Engineer: How does a small helical protein grip a surface crowded with lysine and arginine, with only scattered hydrophobic side chains between them? That is the problem at this site on formamidopyrimidine-DNA glycosylase, a DNA repair enzyme from Halanaerobiales.

The target sequence is: MPELPEVQTVVDTLKPNIIDKKIEAVEVIEEKLVEKPRLEEFKDLLVGQIITNVKRRGKYIIIELDNSYYLVSHLRMTGRFSYVDDGQEIGDYDYILFKFSDNEELRLGSKRKFTRTYLVDDLADAGSLTDLGPEPLSEEFTLDMFKELIAPRRGRMKPLLLNQKFIAGLGSIYVDESLFISGIHPMRTADTLTEEEITKLHGAIRQVLAEGIEHRGTTKWDYVDASGQAGSYQDELRVYDREEEECFECGTKIQRTKVGGRSAYFCPQCQPLEE

The starting minibinder is: DKEIEKELDKAADLLDEVIDLAKKGKNKEIIDLLRKALEVMAKYYKDDRKRLKKIYKKVKKIMEELDKKVPKKQRSKYDFLRDEFEEVFSELFK

In silico complex, binder last:
């Protein structure tokens, strides 16, 4: 599942290629990827428009158009955007083609067809986009804001950090890595965190997300950027997917447990569960 | 329609086979069958939400029962599939 670093990398690799491009035609091979509007209107509103911006919000990609509409996409499991400028034949999983010229287009693909896209004039109509928590890499995500967000919470830390209404863009990889750097066990409850632990966690979240973007994200299975390039953050993982391997800090074997129906990888020495 | 129901019933049958394969210790086939079941469910994501919700609950229960049975070298792939499954389908059934 693409998380914030992977989605940001897709945006960063798309934007320089598709800004100021005019959409001359739209081909939809798999209609199920279009959540809104109906297919005919989707095509009608896109053709003739110029792409003016490409942004990220949580795990959503937002392409802004010159008619004040937004093309909003959630890639989910195996979704990808790709930019093609050499007339390369469409792949088996390319399902929406935004054609700029005979040899140049933006493609939205989805191996498992979980990807959804919206064409809306109000972002409130695009999935859960306006219900998302703060952007963890924004300047507005201060330590004081994070303390206020945690203060009313009593739940276990991994499920809390996975909640997109709490903080936008984290998934299992970057949650587990953040908890390791901060020395917090994934089953710790939010109301047991000390002020020092909250301070470390705030810094750790920002650190692993920035590192993830610097390495163009994590590729375990299928994730690639808009140019088809894999990320490299998988080589920097400290705990995720390292069960029975030695902790780089203390040599203790990494453990796997379940928290809220999801697996969590942690070092029991560096991340003790205290009374 | 009847074709969608037949494909979704095939996915449910694959999930029943997962339990039998776990009893036989054929854990590689378990991962492959779970992947195939997820692909069928993804194909019909919007076509029969009631049947998909029932299958989703069954997958969730099976994954909980299999957690201790999957060999360590395959656990990350299984966890990755579970995470993908949970994130997509939990949003559907809010």
């Amino acid at each position: 599942m693409p998380e914030l670093p992977e989605v940001q990398t897709v945006v960063d690799t798309l934007k320089p290629n598709i800004i100021d491009k005019k959409i001359e035609a739209v081909e939809v091979i798999e209609e199920k990827l279009v959540e809104k509007p109906r297919l005919e209107e989707f095509k009608d509103l896109l053709v003739g428009q110029i792409i003016t911006n490409v942004k990220r919000r949580g795990k959503y990609i937002i392409i802004e158009l010159d008619n004040s509409y937004y093309l909003v996409s959630h890639l989910r499991m195996t979704g990808r955007f790709s930019y093609v400028d050499d007339g390369q034949e469409i792949g088996d999983y390319d399902y929406i083609l935004f054609k700029f010229s005979d040899n140049e287009e933006l493609r939205l693909g989805s191996k498992r067809k979980f990807t959804r896209t919206y064409l809306v004039d109000d972002l409130a109509d695009a999935g859960s986009l306006t219900d998302l928590g703060p952007e963890p890499l924004s300047e507005e995500f201060t330590l004081d804001m994070f303390k206020e967000l945690i203060a009313p919470r009593r739940g276990r830390m991994k499920p809390l950090l996975l909640n997109q209404k709490f903080i936008a863009g984290l998934g299992s990889i970057y949650v587990d890595e953040s908890l390791f750097i901060s020395g917090i066990h994934p089953m710790r409850t939010a109301d047991t965190l000390t002020e020092e632990e909250i301070t470390k966690l705030h810094g750790a979240i920002r650190q692993v997300l920035a590192e993830g973007i610097e390495h163009r994200g994590t590729t375990k299975w299928d994730y690639v950027d808009a140019s088809g390039q894999a990320g490299s953050y998988q080589d920097e993982l400290r705990v995720y997917d390292r069960e029975e391997e030695e902790c780089f800090e203390c040599g203790t074997k990494i453990q796997r447990t379940k928290v809220g129906g999801r697996s969590a990888y942690f070092c029991p020495q560096c991340q003790p569960l205290e009374e | 329609d009847k074709e969608i129901e037949k494909e979704l019933d095939k996915a449910a049958d694959l999930l029943d086979e997962v339990i039998d394969l776990a009893k036989k210790g054929k854990n590689k086939e378990i991962i492959d069958l779970l992947r195939k079941a997820l692909e069928v469910m993804a194909k019909y994501y919007k076509d029969d939400r009631k049947r998909l919700k029932k299958i989703y609950k069954k997958v969730k229960k099976i994954m909980e029962e299999l957690d201790k049975k999957v060999p360590k070298k395959q656990r990350s792939k299984y966890d990755f599939l579970r995470d993908e499954f949970e994130e997509v389908f939990s949003e559907l059934f809010k």

Analyst: Opposite charges attract, but burying them costs hydration, so shape matters too. Initially, the binder's helix 2 lies by the target's R112 and F114, helix 3 reaches K258, and helix 4 runs from W221 toward M1. All structures and outcomes here come from a predictive model, not measurement, and real binding may differ.

Engineer: Each variant edits the binder and faces the incumbent, the best design so far. What about E to D at position 64 with Y to F at position 78?

Analyst: It ranks better and becomes the incumbent. On helix 3, E64 only grazes the target's K258, whereas the shorter D64 forms a salt bridge with it. Position 78 on helix 4 brushes the target's R256 either way. The bridge may explain the gain, but the edits are not separated.

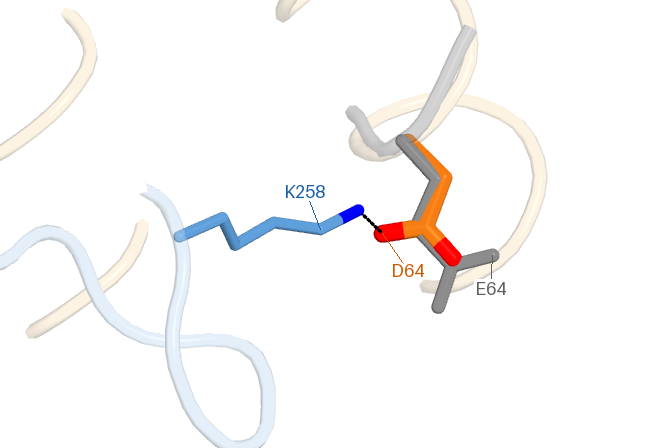
E to D at position 64 beside K258, with the old side chain gray, the new one orange and target residues blue. Here and below, any dashes link polar atoms that lie close in one sampled model; the text goes by what most predictions agree on, which may be fewer bonds.

Engineer: And V to I at position 88, on helix 4?

Analyst: The ranking is about level, so V88 stays. Both branched side chains rest against the target's F114, and the extra carbon brings no evident benefit here.

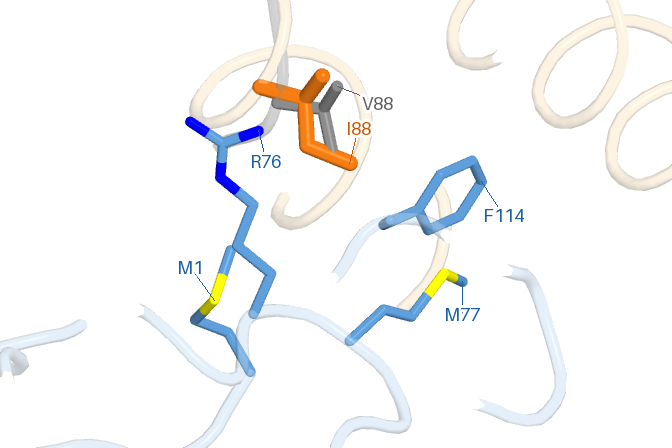
V to I at position 88, with the target's M1, R76, M77 and F114.

Engineer: What does A to F at position 42, on helix 2, do?

Analyst: It ranks about the same, and the incumbent stands. A42 touches the target's F114 and makes a backbone hydrogen bond to R116. F42 lies against R116 alone as the binder shifts. Other binder residues reach F114, but salt bridges to the target's R112, E35 and K32 break, so gains and losses may cancel.

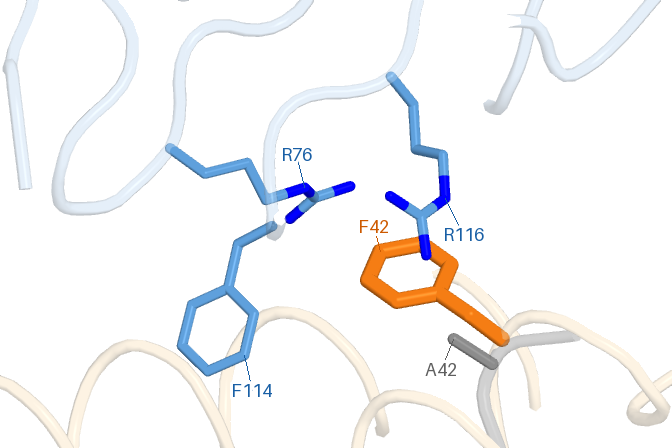
A to F at position 42 near the target's R76, F114 and R116, with the old binder overlaid on the new pose.

Engineer: Take L to M at position 38, P to M at position 71, E to D at position 84 and V to I at position 88.

Analyst: This variant ranks better, and all four edits carry forward. On helix 4, D84 trades a salt bridge with the target's R112 for packing and a backbone hydrogen bond at M1, still touching M77. I88 now reaches the target's M1 as well as F114. M38 makes only glancing contact, and loop position 71 has no lasting contact. A closer fit around M1 is plausible, though no single edit earns the credit.

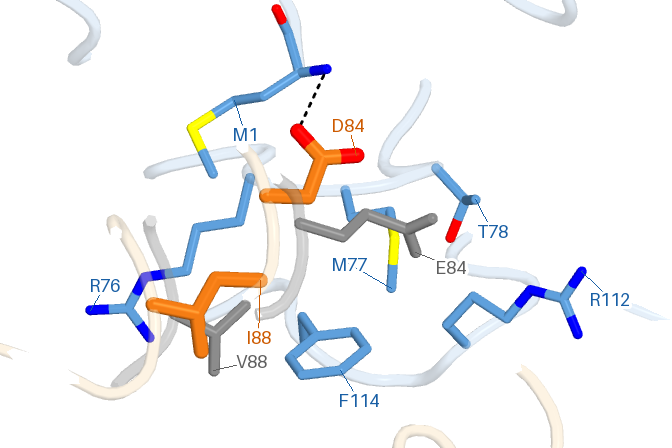
E to D at position 84 and V to I at position 88, near the target's M1, M77, R112 and F114.

Engineer: How about K to V at position 46, D to Y at position 64, D to L at position 83 and I to T at position 88?

Analyst: Far worse, so the incumbent stays. The model cannot place this binder reliably. The edits remove side chains that pair with the target's E35 and K258 and hydrogen-bond to S172, and put a hydroxyl where I88 meets the target's M1 and F114. Any of these could matter.

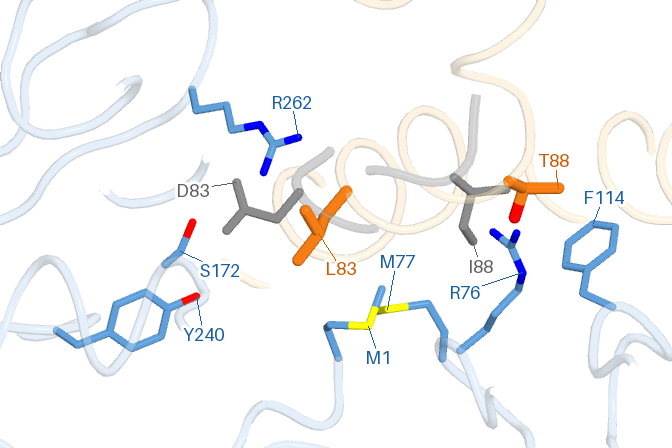
D to L at position 83 and I to T at position 88, with the target's M1, F114, S172 and R262.

Engineer: Suppose helix 4 takes S to A at position 76, D to E at position 84, E to Q at position 86 and F to L at position 89.

Analyst: That ranks far worse and is dropped. No dependable pose emerges. In the incumbent, these positions meet the target's D241, M1, R262 and F114, respectively. Each edit is conservative, but together they may disturb too much of the helix's contact face.

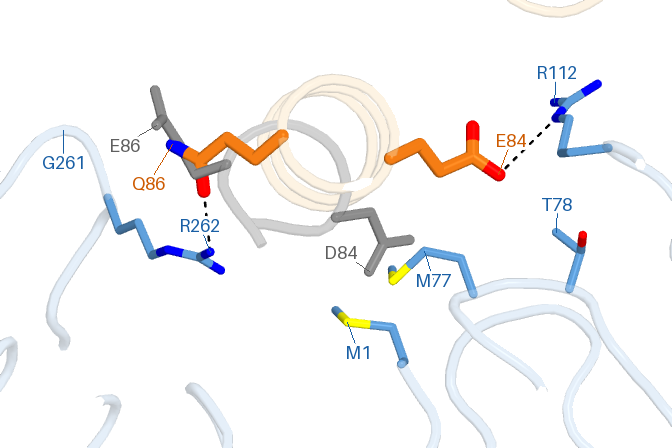
D to E at position 84 and E to Q at position 86, with the target's M1, M77, G261 and R262.

Engineer: And F to L at position 89 alone?

Analyst: The variant ranks worse, so F89 remains. Its ring lies against the target's F114, which the smaller leucine fails to hold, and salt bridges elsewhere rearrange. Aromatic reach seems useful, although this edit alone does not reproduce the previous collapse.

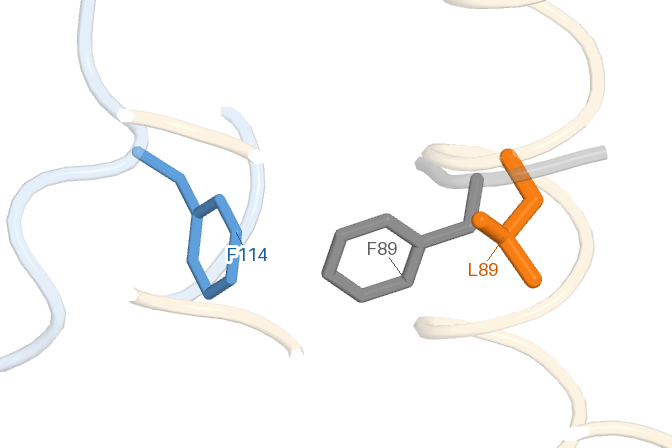
F to L at position 89, beside the target's F114.

Engineer: What happens with Y to R at position 44, on helix 2?

Analyst: It ranks worse and is not kept. Neither side chain holds a contact with the target, yet the binder moves. Its I31 and R35 gain contacts, while E39 loses the target's R112 and A42 leaves F114. The cause is presumably indirect, perhaps altered packing within the binder.

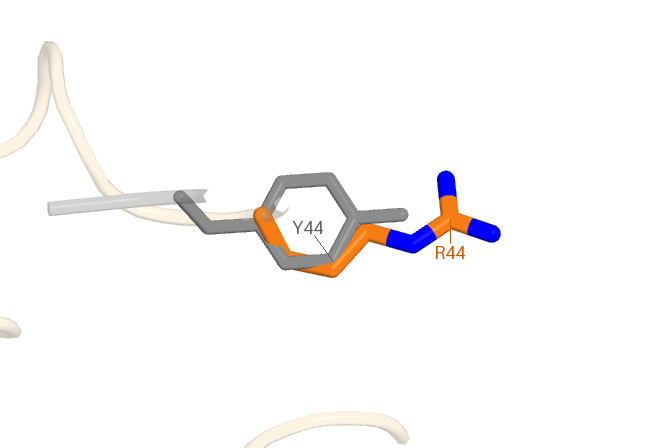
Y to R at position 44, with the old binder overlaid on the new pose and no target residue near enough to draw.

Engineer: How does E to Y at position 86, on helix 4, fare?

Analyst: It ranks better, making a new incumbent. E86 lies against the target's R262 without a salt bridge, and tyrosine keeps that contact. A ring may offer arginine a broader surface to rest on. The binder's F80 also gains the target's K220, though salt bridges to E243 and R256 lapse.

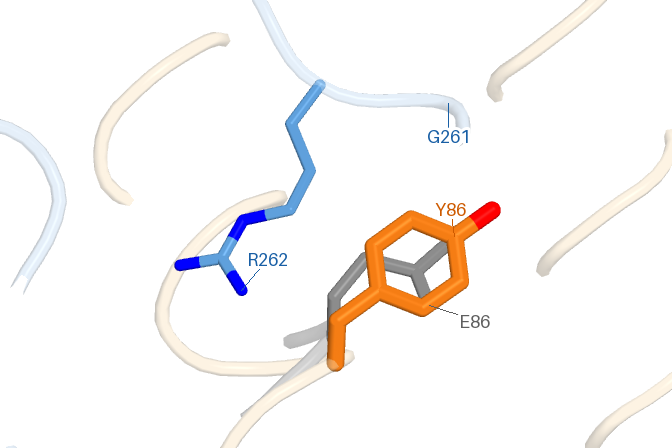
E to Y at position 86, with the target's G261 and R262.

Engineer: Consider R to L at position 35, Y to K at position 45, D to K at position 67 and R to V at position 82.

Analyst: The set ranks worse and is discarded. L35 escapes a like-charge encounter with the target's R112, and K45 turns a hydrogen bond with the target's E35 into a salt bridge. However, K67 forfeits the bridge to the target's R256, and V82 loses hydrogen bonds to G261's backbone and S263. Those losses may outweigh the gains.

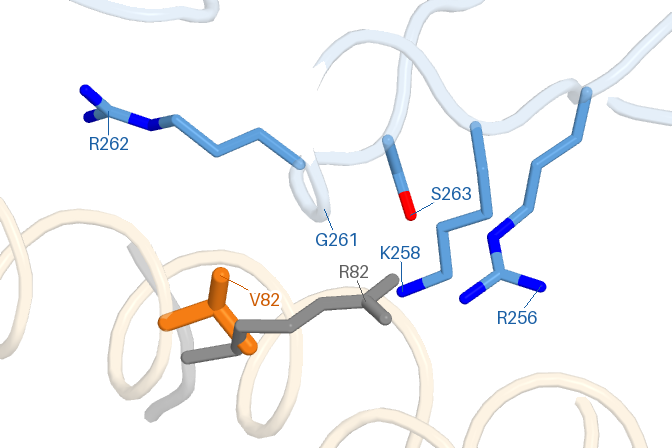
R to V at position 82, with the target's R256, G261, R262 and S263.

Engineer: What about E to W at position 87, on helix 4?

Analyst: It ranks far worse, leaving the incumbent in place. E87 touches the target's M1 and forms a salt bridge with K59. With tryptophan, the placement becomes uncertain. Lost charge, excess bulk or both could be responsible.

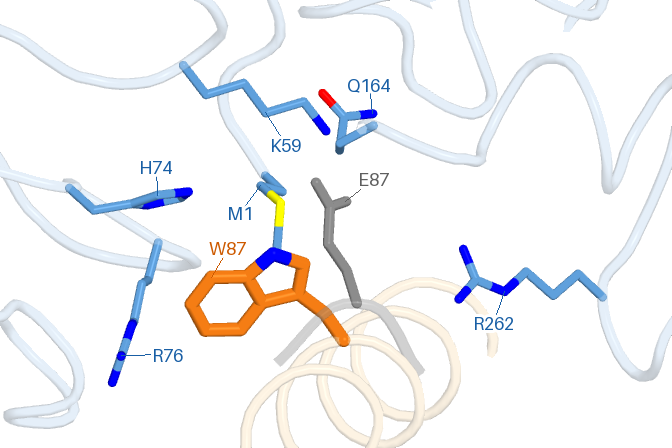
E to W at position 87, with the target's M1, K59, R76 and R262.

Engineer: And R to Q at position 75, on the same helix?

Analyst: This ranks far worse, so R75 stays. Locally the edit looks attractive, replacing like-charge proximity to the target's R256 with a hydrogen bond. But the binder's D64 and D67 lose their bridges to the target's K258 and R256. Arginine may help organize that charged cluster, though the contacts do not fully explain so large a drop.

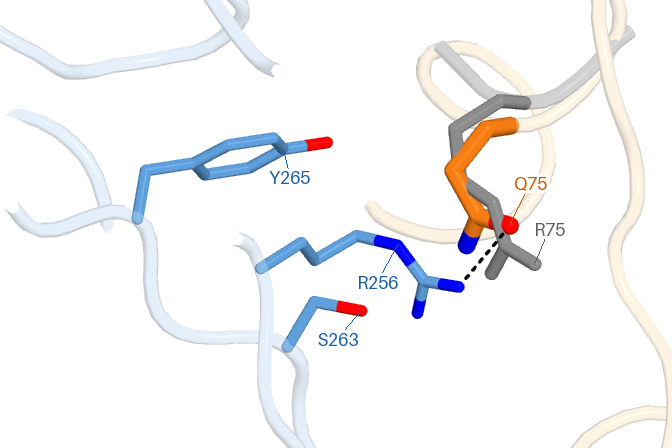
R to Q at position 75, with the target's R256, S263 and Y265.

Engineer: What does A to F at position 42 do in the present incumbent?

Analyst: Here it ranks better and is adopted. Alanine's backbone hydrogen bond to the target's R116 goes, but the ring packs against both F114 and R116, and the binder's I88 gains the target's R76. Earlier, this edit came with a shifted pose and lost F114. The intervening edits apparently let the ring fit.

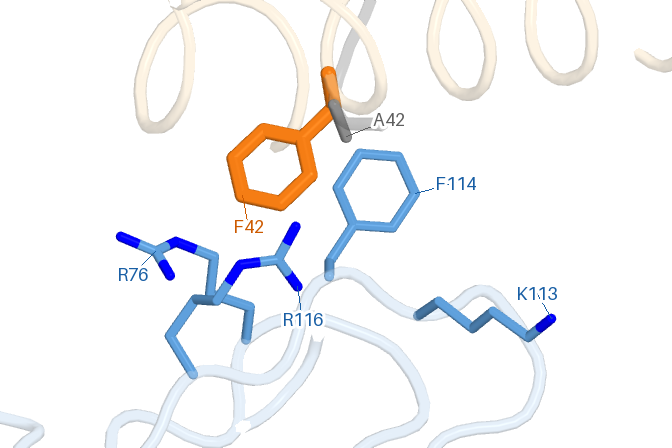
A to F at position 42, with the target's R76, K113, F114 and R116.

Engineer: How about Q to K at position 74 with K to P at position 77?

Analyst: The pair ranks worse and is set aside. Position 74 has no lasting target contact either way, and P77 still touches the target's W221, as lysine does. The contacts explain little, but proline lacks a backbone amide hydrogen and may distort helix 4.

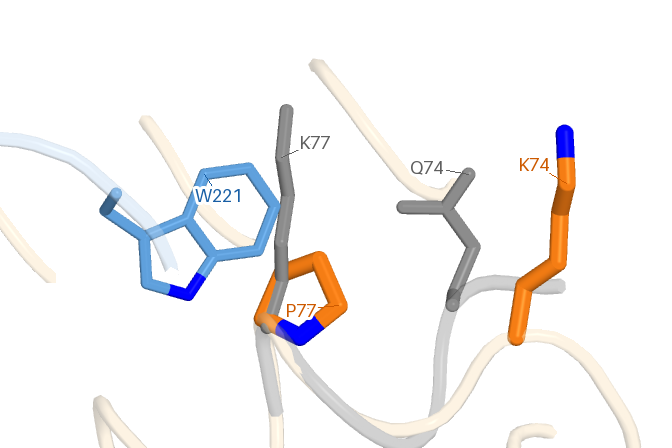
K to P at position 77 and Q to K at position 74, with the target's W221.

Engineer: Take F to T at position 42 with D to M at position 79.

Analyst: Far worse, and neither edit survives. The prediction yields no trustworthy pose. Threonine removes the ring lying on the target's F114 and R116, and methionine cannot replace aspartate's hydrogen bonds to the target's S263 and Y265. Their shares of the damage are unknown.

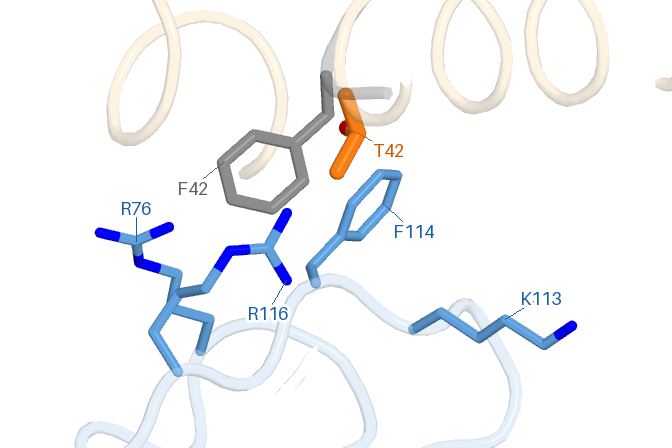
F to T at position 42, with the target's R76, K113, F114 and R116.

Engineer: And D to A at position 64, R to M at position 75, S to R at position 76 and D to Q at position 83?

Analyst: That variant ranks far worse, and the incumbent holds. R76 in the binder gains a salt bridge to the target's D241 but approaches the positive K220. A64 and Q83 make hydrogen bonds, yet give up bridges to the target's K258 and R262. M75 still touches the target's R256, which loses its bridge to the binder's D67. Eroded charge pairing is a likely cause.

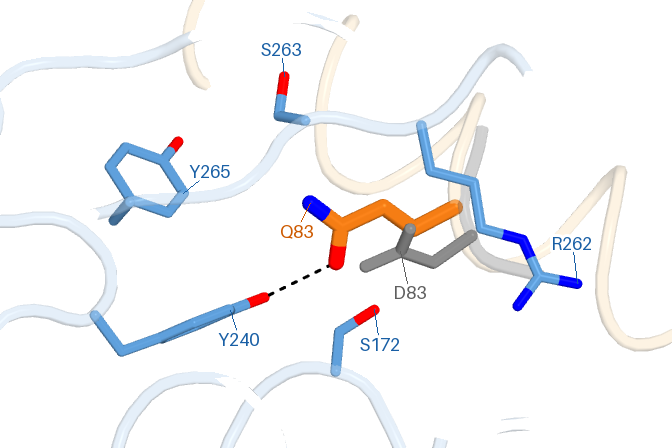
D to Q at position 83, with the target's S172, Y240 and R262.

Engineer: Which design comes out best overall?

Analyst: The one carrying F42, M38, D64, M71, F78, D84, Y86 and I88. It ranks far better than the start, with a confidently predicted interface.

Its sequence is: DKEIEKELDKAADLLDEVIDLAKKGKNKEIIDLLRKAMEVMFKYYKDDRKRLKKIYKKVKKIMDELDKKVMKKQRSKFDFLRDDFYEIFSELFK

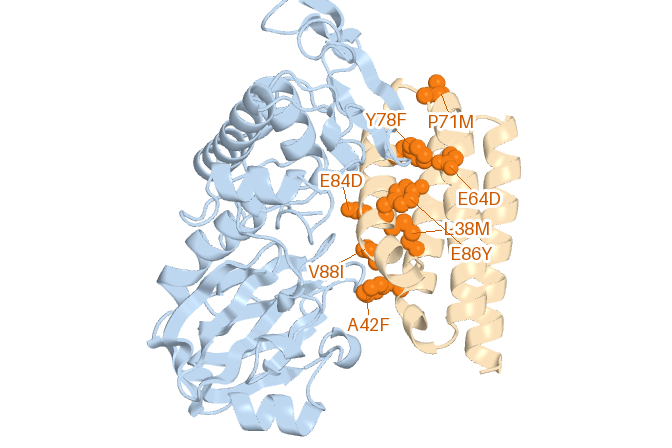
The final complex, with the target pale blue, the binder pale orange and side chains that differ from the start as orange spheres.

Engineer: So what does this target want from a binder?

Analyst: The predictions favor well-placed acids: binder D64, D67, D83 and E87 opposite the target's K258, R256, R262 and K59. Binder D79 hydrogen-bonds to the target's S263 and Y265, and D84 to M1's backbone. Of these, only E87 is tested alone.

They also favor rings and hydrophobic packing: binder F42 on the target's F114 and R116 when the surrounding design accommodates it, Y86 on R262, F80 by W221, and I88 between M1 and F114.

They disfavor stripping several polar contacts together, tryptophan at binder position 87, leucine at 89, arginine at 44 and probably proline at 77. Binder position 75 is best left as arginine, even beside another positive charge.